Stepwise changes to a nanobody against a bacterial YCII-related protein

The nanobody covered a largely hydrophobic surface of a bacterial YCII-related domain-containing protein: a helical patch rich in methionine and isoleucine, the neighboring strands, and the proline-bearing loops on either side. All structures and effects on binding described here came from computation, and none was measured. Residues are numbered sequentially along each chain, not by an antibody scheme.

Target: MAKQQFFLKLNPPRPTFMIDMTTEEKAVMQNHVAYWTSLLDDGTAIVFGPVSDPNGGYGVGVVSVDNEEHLKKIIENDPANGLNKYEFYTMRAIFK

Starting nanobody: QVQLAESGGGLVQAGGSLRLSCAASGRISALPMMGWFRQAPGKERDFVAGINWRGGKKYYADSVKGRFTITRDNYKNTLYLQMDSLKPEDTAVYYCKGVRFLPGSPIPESVWGQGTLVTVSS

Predicted starting complex, target first:
């Protein structure tokens, strides 16, 4: 069965989040990074990381999954979900 | 590695103005965001103002909006805080802060200056 790719954007709770995270928020984001690193290591994630957008930073990720149900589980299991807000879109990714 | 050093603090009467400078030893153009924080005696460091990578977006705490202006000069490698209409409640040690990403880490790290004291007398 062919894998489907999705682009994910993780929006911060406020525009200053990068510079004014609380200790608790920083701990959540550390767990978020560990989670996405495990997705990268098992081949589910193609790429992830922060984007330094002049209008406000955000996180991005690209995953290759079986279906949208699998994608929704990835989002639900992310420690950052709730503190940050996901949007996602289908993507035709080209990658090595 | 970026090191930050603040200057421009001092004693000023209420209603007066001061301009703080934050000189950097490395390129501040590589810092996605910079800002100013302040700490009054016995209190935590509070956010005052922030500015993004290109200086196009500026953010202010409600208590300083309309009175303080943050600017970022990448050519002079310096961050500024213009403080007008100063009040006694603005008395604090002011800290310059930058955030950066180390290679292989998507979590920003903080770089702080040593602080400069601002005292506003009635």
């Amino acid at each position: 069965m062919a894998k489907q790719q999705f682009f994910l954007k993780l929006n911060p709770p406020r525009p200053t989040f990068m510079i004014d995270m609380t200790t608790e928020e920083k701990a959540v984001m550390q767990n978020h990074v560990a989670y996405w690193t495990s997705l990268l290591d098992d081949g589910t994630a193609i790429v992830f990381g922060p984007v330094s957008d002049p209008n406000g930073g955000y996180g991005v990720g690209v995953v290759s999954v079986d279906n949208e149900e699998h994608l929704k589980k990835i989002i639900e299991n992310d420690p950052a979900n709730g503190l940050n807000k996901y949007e996602f879109y289908t993507m035709r990714a080209i990658f090595k | 590695q970026v090191q930050l050093a603040e200057s421009g603090g001092g004693l000023v009467q209420a209603g007066g103005s001061l301009r703080l400078s934050c000189a950097a030893s490395g390129r501040i153009s590589a810092l996605p965001m910079m800002g100013w924080f302040r700490q009054a005696p016995g209190k935590e460091r509070d956010f005052v103002a922030g500015i993004n990578w290109r200086g196009g977006k500026k953010y202010y705490a409600d208590s300083v909006k309309g009175r303080f202006t943050i600017t970022r000069d990448n050519y002079k490698n310096t961050l500024y805080l213009q403080m007008d209409s100063l009040k006694p409640e603005d008395t604090a040690v002011y800290y310059c802060k930058g955030v950066r990403f180390l290679p292989g880490s998507p979590i920003p790290e903080s770089v702080w200056g040593q602080g400069t004291l601002v005292t506003v007398s009635s």

At the start, the binder's CDR3 lay across target Met18, Ile19, Val33 and Pro50, and its CDR2 met the target's Pro54 loop. CDR1 and the framework helped enclose target Thr16, Met18 and Ile19. Each step altered the working design, the best one found up to then, and was compared with it. All changes were in the binder.

The first step was Asn52Ile + Phe101Tyr. Asn52 had hydrogen-bonded to the backbone of target Pro54, and Phe101 had rested on target Met18 and Pro50. Computed binding went up, and both changes were kept. Ile52 still lay against the proline without the hydrogen bond, and Tyr101 kept the same partners, though binder Lys57 left target Asn55. Nonpolar contact seemed sufficient at position 52, but the contacts did not explain the gain.

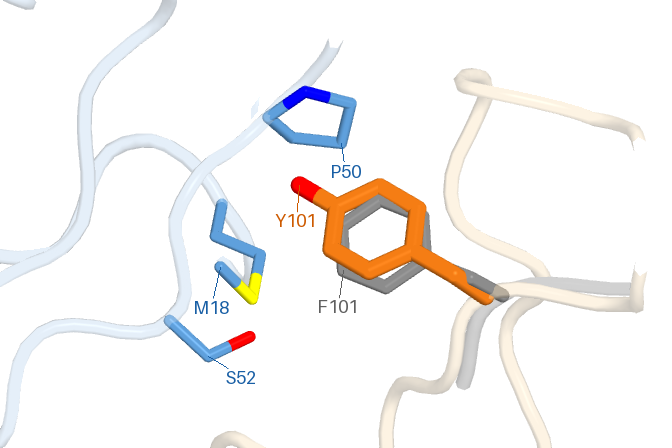
Phe101Tyr beside target Met18, Pro50 and Ser52, with the old side chain gray, the new one orange and target residues blue. Throughout, dashed lines are the polar contacts of just the one model drawn; the description keeps to bonds found in a majority of the models.

Next came Met34Lys + Gly35Trp + Lys97Trp + Pro106Leu. Met34 and Gly35 had only grazed target Ile19, Lys97 had hydrogen-bonded to its backbone, and Pro106 had touched target Val33 and Pro50. The calculation strongly disfavored the set and gave no reliable complex. Positions 34 and 35 usually help form a nanobody's core sheet, so added charge and bulk there may have disturbed the fold.

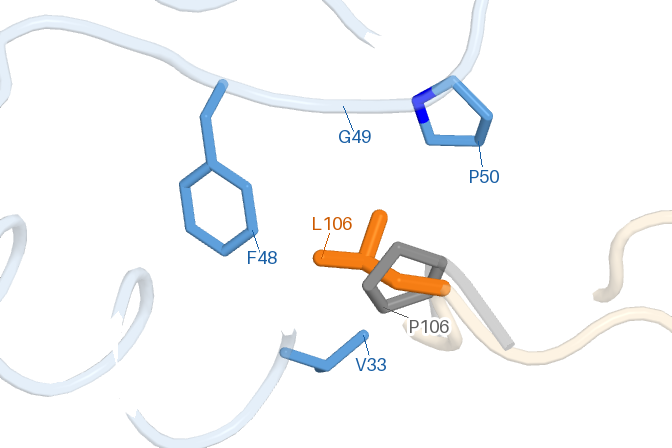
Pro106Leu near target Val33, Phe48 and Pro50.

Ile52Val + Pro108Phe altered an isoleucine lying on target Pro54 and a proline set against target Met18 and Met21. Computed binding went down. Val52 still reached the target proline, while Phe108 kept Met18 but lost Met21. The compact proline may have fitted between the methionines better than a projecting aromatic ring.

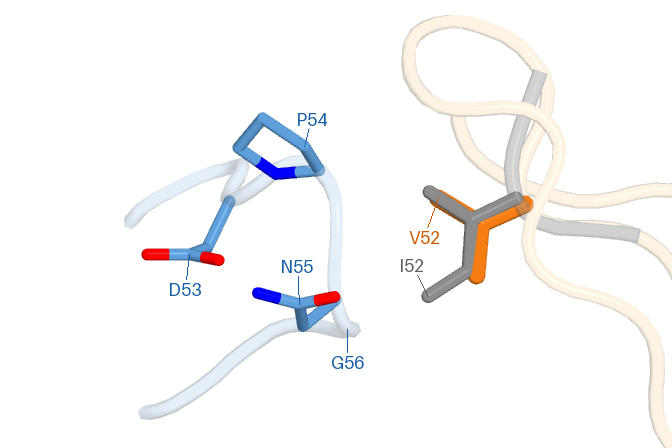
Ile52Val beside target Pro54, Asn55 and Gly56.

In Gly35Ser + Tyr59Arg + Pro106Asn + Ile107Leu, the old Gly35 had skimmed target Ile19, and Tyr59 had covered target Pro15 and Thr16. Pro106 and Ile107 had shared target Val33, also reaching Pro50 and Gln30 respectively. Computed binding fell sharply, and the binder could not be placed with confidence. Polar groups at nonpolar contacts were one possible cause.

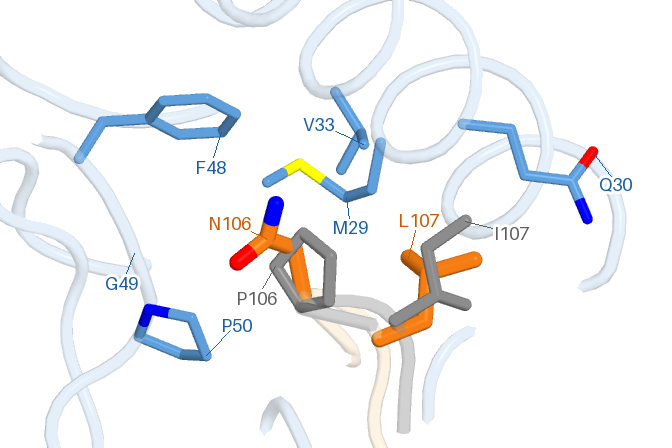
Pro106Asn and Ile107Leu near target Met29, Gln30, Val33 and Pro50.

The following step combined Pro32Tyr + Gly35Tyr + Lys97Thr + Ile107Phe. Pro32 had touched target Met18, Gly35 and Lys97 had faced target Ile19, and Ile107 had leaned on target Gln30 and Val33. This was heavily disfavored by the calculation, with no trustworthy binding arrangement. Crowding by the tyrosines or loss of the lysine's hydrogen bond could have contributed.

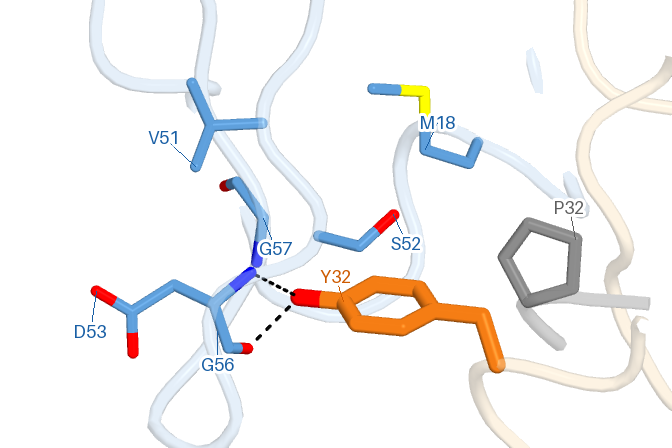
Pro32Tyr near target Met18, Ser52 and Gly57.

Pro32His + Pro106Glu replaced the prolines on target Met18 and on target Val33 and Pro50. Computed binding dropped. His32 kept Met18 and added a hydrogen bond to target Ser52, while Glu106 exchanged Pro50 for target Phe48. The cost of putting a carboxylate against nonpolar side chains may have outweighed the new bond.

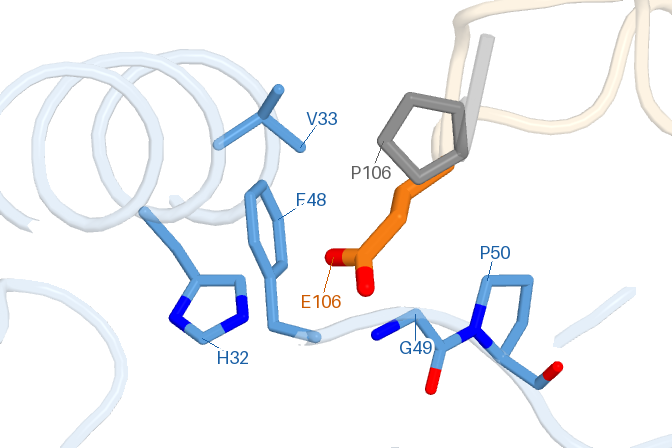
Pro106Glu near target Val33, Phe48 and Pro50.

Met34Leu + Gly35Asp + Ile52Tyr + Arg54Tyr followed. The first two positions had been at the fringe of target Ile19, Ile52 had sat on target Pro54, and Arg54 had brushed target Ser52. The calculation went strongly against it and settled on no dependable complex. Every design altering Gly35 had ended this way, which suggested little room there, though that change was never made alone.

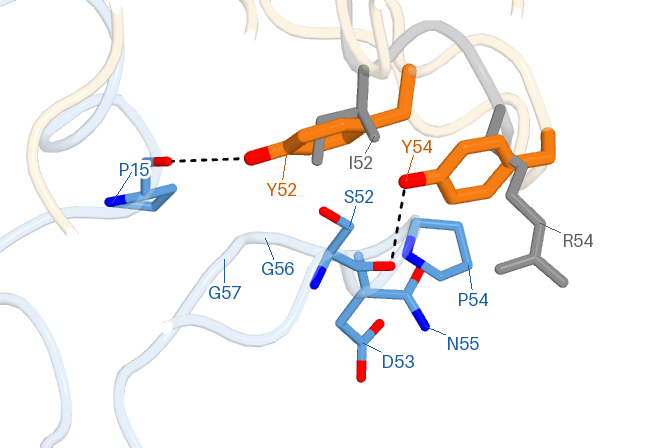
Ile52Tyr and Arg54Tyr around target Pro15, Ser52 and Pro54.

With Met33Phe + Met34Val + Tyr101Val, the residues replaced were Met33 on target Thr16 and Ile19, Met34 marginally on Ile19, and Tyr101 on target Met18 and Pro50. Computed binding went far down. Phe33 and Val34 kept their predecessors' contacts, but Val101 reached only Pro50, and binder Pro32 also lost Met18. Uncovering that methionine was a likely cause.

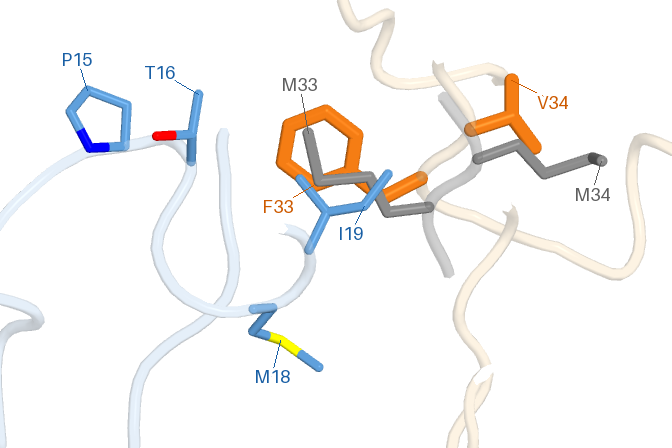
Met33Phe and Met34Val near target Thr16, Met18 and Ile19.

Gly55Asp + Tyr101Arg changed a glycine just within reach of target Pro54 and the tyrosine spanning target Met18 and Pro50. The pair was disfavored by the calculation. Asp55 only grazed target Asn55, and Arg101 held Pro50 without Met18. Other contacts rearranged, with binder Arg54 replacing Ile52 on target Pro54, and binder Pro106 and Ile107 shifting toward target Met29 and Lys26. A flexible, charged chain seemed a poor substitute for the ring.

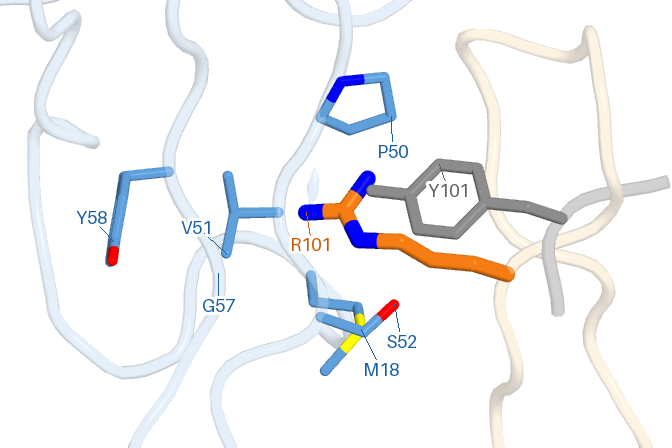
Tyr101Arg near target Met18, Pro50 and Ser52.

Then came Pro32Asn + Pro106Ala + Ile107Leu. Pro32 had met target Met18, Pro106 target Val33 and Pro50, and Ile107 target Gln30 and Val33. Computed binding rose, and this became the working design. Asn32 kept Met18 and hydrogen-bonded to target Ser52, Ala106 touched only Val33, and Leu107 added target Met29. Histidine had also bonded to Ser52 in a disfavored design, so the gain may have needed the small alanine or the leucine's wider reach along the helix.

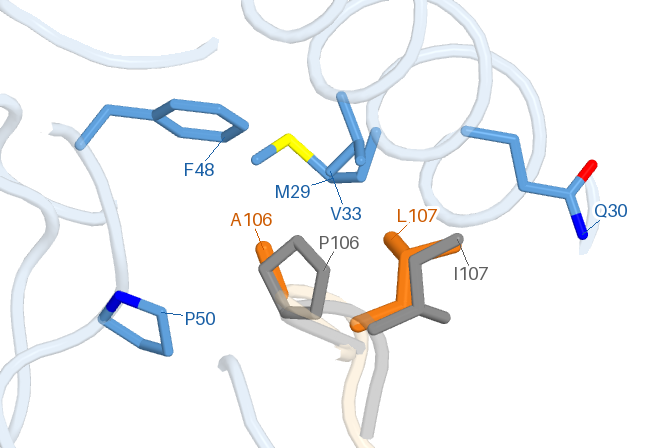
Ile107Leu and Pro106Ala against target Met29, Gln30 and Val33.

Leu31Phe + Trp53Ile + Lys58Ser + Arg100Trp involved only residues with no consistent target contact. The calculation favored the set, and it was carried forward. Trp100 now grazed target Met18 while the others stayed clear; binder Arg54 gained target Pro54, and binder Met33 lost target Thr16. These small shifts offered no clear explanation, and the effect may have come indirectly through loop shape.

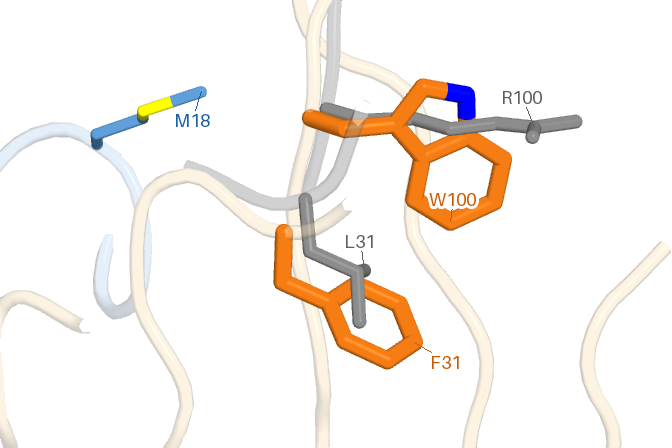
Arg100Trp and Leu31Phe with target Met18.

The next step was Gly55Ser + Leu102Ala + Leu107Phe + Glu109Ser. Gly55 had been at the edge of target Pro54, Leu107 had lain on target Met29, Gln30 and Val33, and the other two had no lasting contact. Up went computed binding, and all four were retained. Ser55 pressed on Pro54 and hydrogen-bonded to its backbone. Phe107 gave up Val33 but added target Met21 and Lys26, plausibly because a flat ring suited their long side chains. Either could have helped, and the earlier failure containing Phe107 probably arose from its companions.

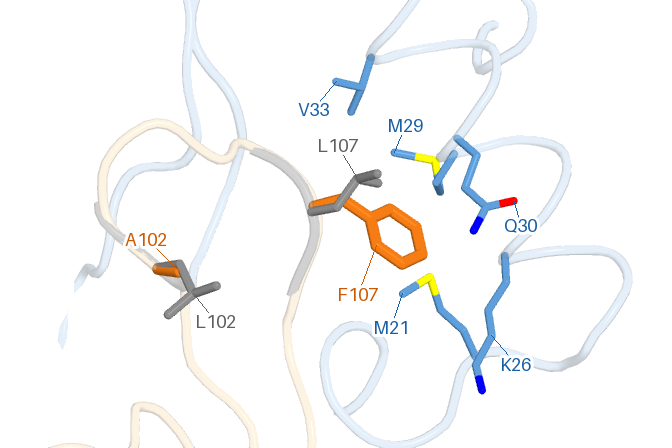
Leu107Phe and Leu102Ala with target Met21, Lys26, Met29 and Gln30.

Ile52Leu + Arg54Ile + Ser55Leu changed the binder residues gathered on target Pro54, including the serine bonded to its backbone. Computed binding stayed about level, and the working design was unchanged. Leu52 moved to target Asn55 and Gly56, while Ile54 and Leu55 stayed on the proline without a hydrogen bond. Nonpolar contact apparently could stand in for that bond.

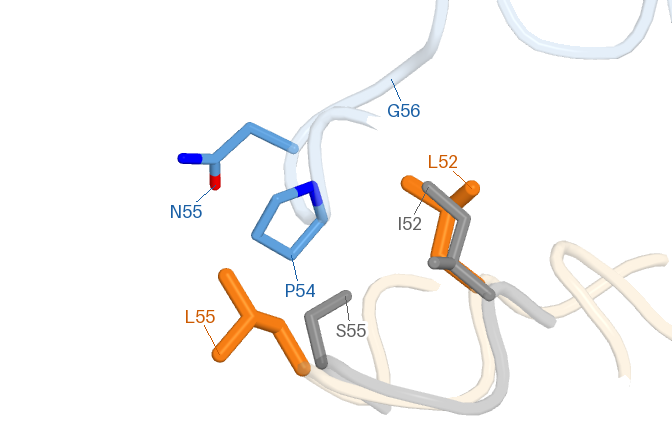
Ile52Leu and Ser55Leu beside target Pro54, Asn55 and Gly56.

In Asn32Trp + Ala106Phe, the asparagine had touched target Met18 and bonded to target Ser52, and the alanine had met target Val33. Computed binding went down steeply. Trp32 spread onto target Gly56 and Gly57 but lost the hydrogen bond, Phe106 added target Phe48, and binder Pro108 left target Met21. The larger rings may have wedged CDR3 out of position despite touching more surface.

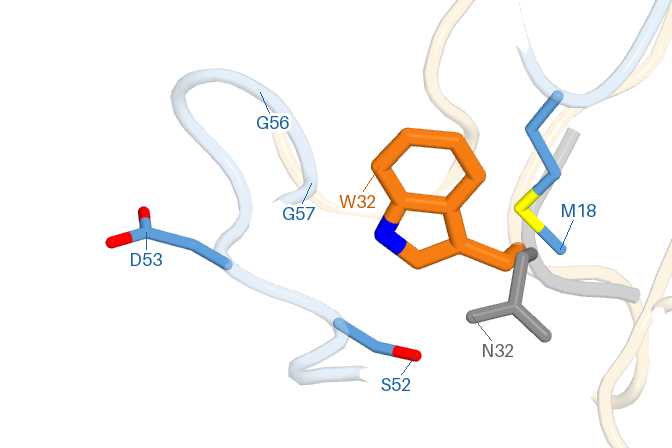
Asn32Trp near target Met18, Ser52, Gly56 and Gly57.

Asn32Ile + Gly35Met + Ile52His + Ala106Met replaced residues facing, in order, target Met18 and Ser52, the edge of Ile19, Pro54, and Val33. The calculation strongly disfavored them and left the binder's placement uncertain. This matched the other Gly35 replacements, although the companion changes could also have been responsible.

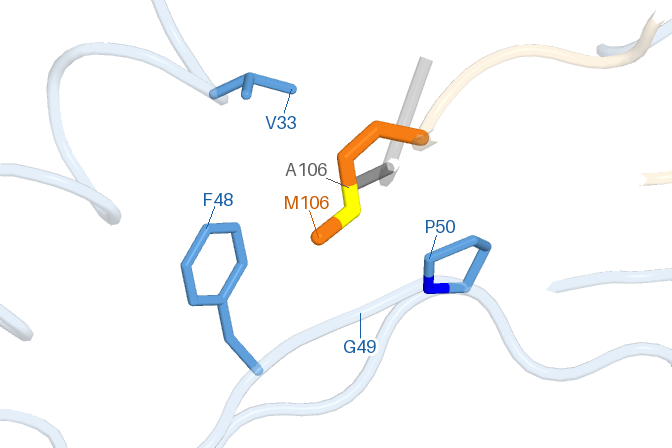
Ala106Met near target Val33, Phe48 and Pro50.

Ser55Arg + Tyr59Trp + Lys97Leu + Tyr101Gln came next. Ser55 and Lys97 had bonded to the backbones of target Pro54 and Ile19, with the lysine close to the like-charged target Lys26. Tyr59 had covered target Pro15 and Thr16, and Tyr101 target Met18 and Pro50. There was a large fall in computed binding. Arg55 bonded to target Asn55 instead, and Trp59 kept its partners. Leu97 removed both the charge clash and the hydrogen bond, and Gln101 lost Met18. Binder Phe47 replaced Phe37 on target Ile19, and binder Pro108 lost target Met21. Looser contact with the central patch probably outweighed any electrostatic relief.

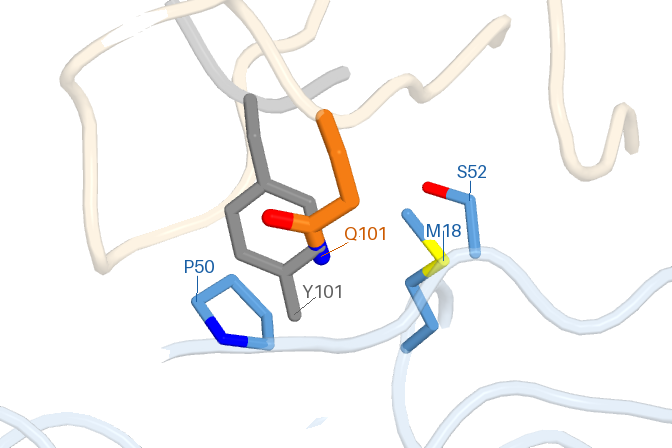
Tyr101Gln near target Met18, Pro50 and Ser52.

Ile52Tyr + Ala106Met enlarged the residues on target Pro54 and Val33. The calculation disfavored this pair. Tyr52 left the proline for target Gly56 and a hydrogen bond to the backbone of target Pro15. Met106 added target Phe48, and binder Phe47 gained target Ile19. Glutamate and phenylalanine at 106 had also reached Phe48 in disfavored designs, hinting that extra length there was unhelpful.

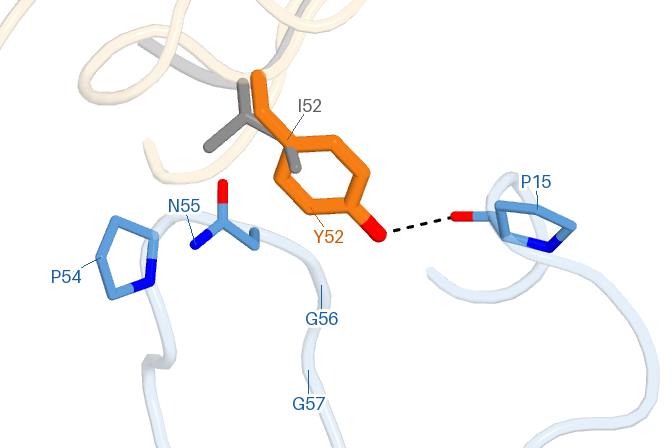
Ile52Tyr near target Pro15, Pro54 and Gly56.

Met34Leu + Arg54Gly altered a methionine grazing target Ile19 and an arginine lying on target Pro54. Computed binding was essentially unchanged, and the pair was not adopted. Leu34 remained marginal, and Gly54 kept only a faint contact with the proline, so the arginine side chain seemed dispensable.

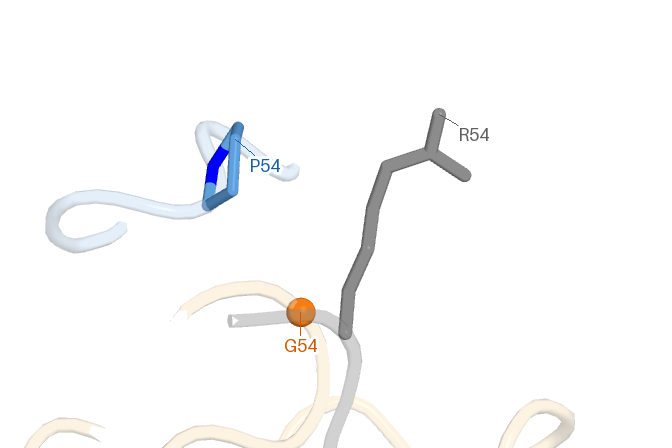
Arg54Gly beside target Pro54.

Another step made Asn32Tyr + Val99Ala + Tyr101Gly + Phe107Trp. Asn32, Val99 and Tyr101 had all touched target Met18, along with Ser52, Ile19 and Pro50 respectively, and Phe107 had spanned target Met21, Lys26, Met29 and Gln30. Computed binding went down by a wide margin, and the binder shifted. Tyr32 bonded to the backbones of target Asp53 and Gly57, but Ala99 lost Met18, Gly101 hardly reached it, Trp107 had no stable contact, and binder Pro108 left both its methionines. New polar bonds apparently could not replace CDR3's hydrophobic hold.

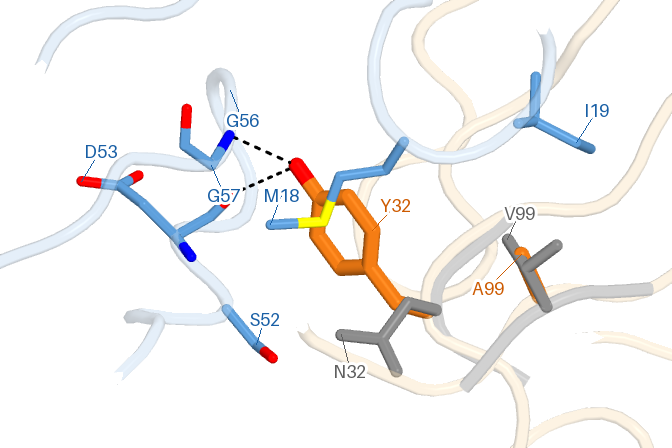
Asn32Tyr and Val99Ala near target Met18, Ile19, Asp53 and Gly57.

The best design overall was the one completed by Gly55Ser + Leu102Ala + Leu107Phe + Glu109Ser. It also carried Leu31Phe + Pro32Asn + Asn52Ile + Trp53Ile + Lys58Ser + Arg100Trp + Phe101Tyr + Pro106Ala. Its computed binding was far above that of the start, and its interface was predicted with confidence.

Final nanobody: QVQLAESGGGLVQAGGSLRLSCAASGRISAFNMMGWFRQAPGKERDFVAGIIIRSGKSYYADSVKGRFTITRDNYKNTLYLQMDSLKPEDTAVYYCKGVWYAPGSAFPSSVWGQGTLVTVSS

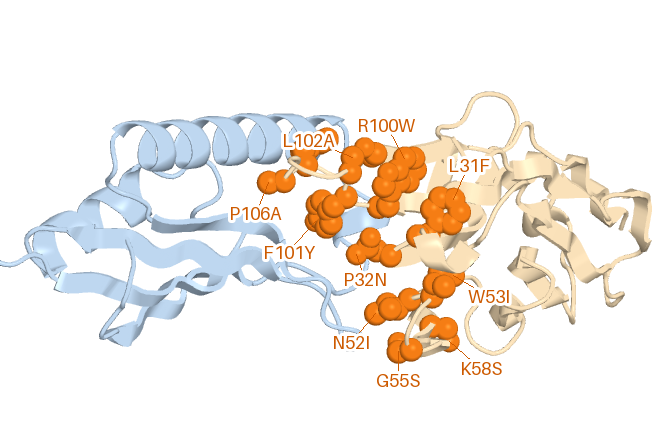
The final complex, with the target pale blue, the binder pale orange and side chains that differ from the start as orange spheres.

Since changes always came in groups, preferences at single positions remained inferences. The predictions favored close nonpolar cover of target Met18, Ile19 and Met21, supplied by binder Met33, Phe37, Val99, Pro108 and an aromatic ring at 101 bridging Met18 and Pro50. They favored phenylalanine at binder 107 along the target helix and a small residue at 106 beside target Val33. The favored polar contacts ran from binder Asn32 to target Ser52 and from binder Lys97 to the target Ile19 backbone, while binder Tyr59 and Phe47 covered the region around target Thr16. At target Pro54, a medium aliphatic residue at binder 52 was suitable, and binder 54 and 55 were more tolerant. The predictions went against designs that replaced Gly35 or Lys97, removed the ring at 101, put aromatic bulk at 32 or 108, or placed a large or charged side chain at 106.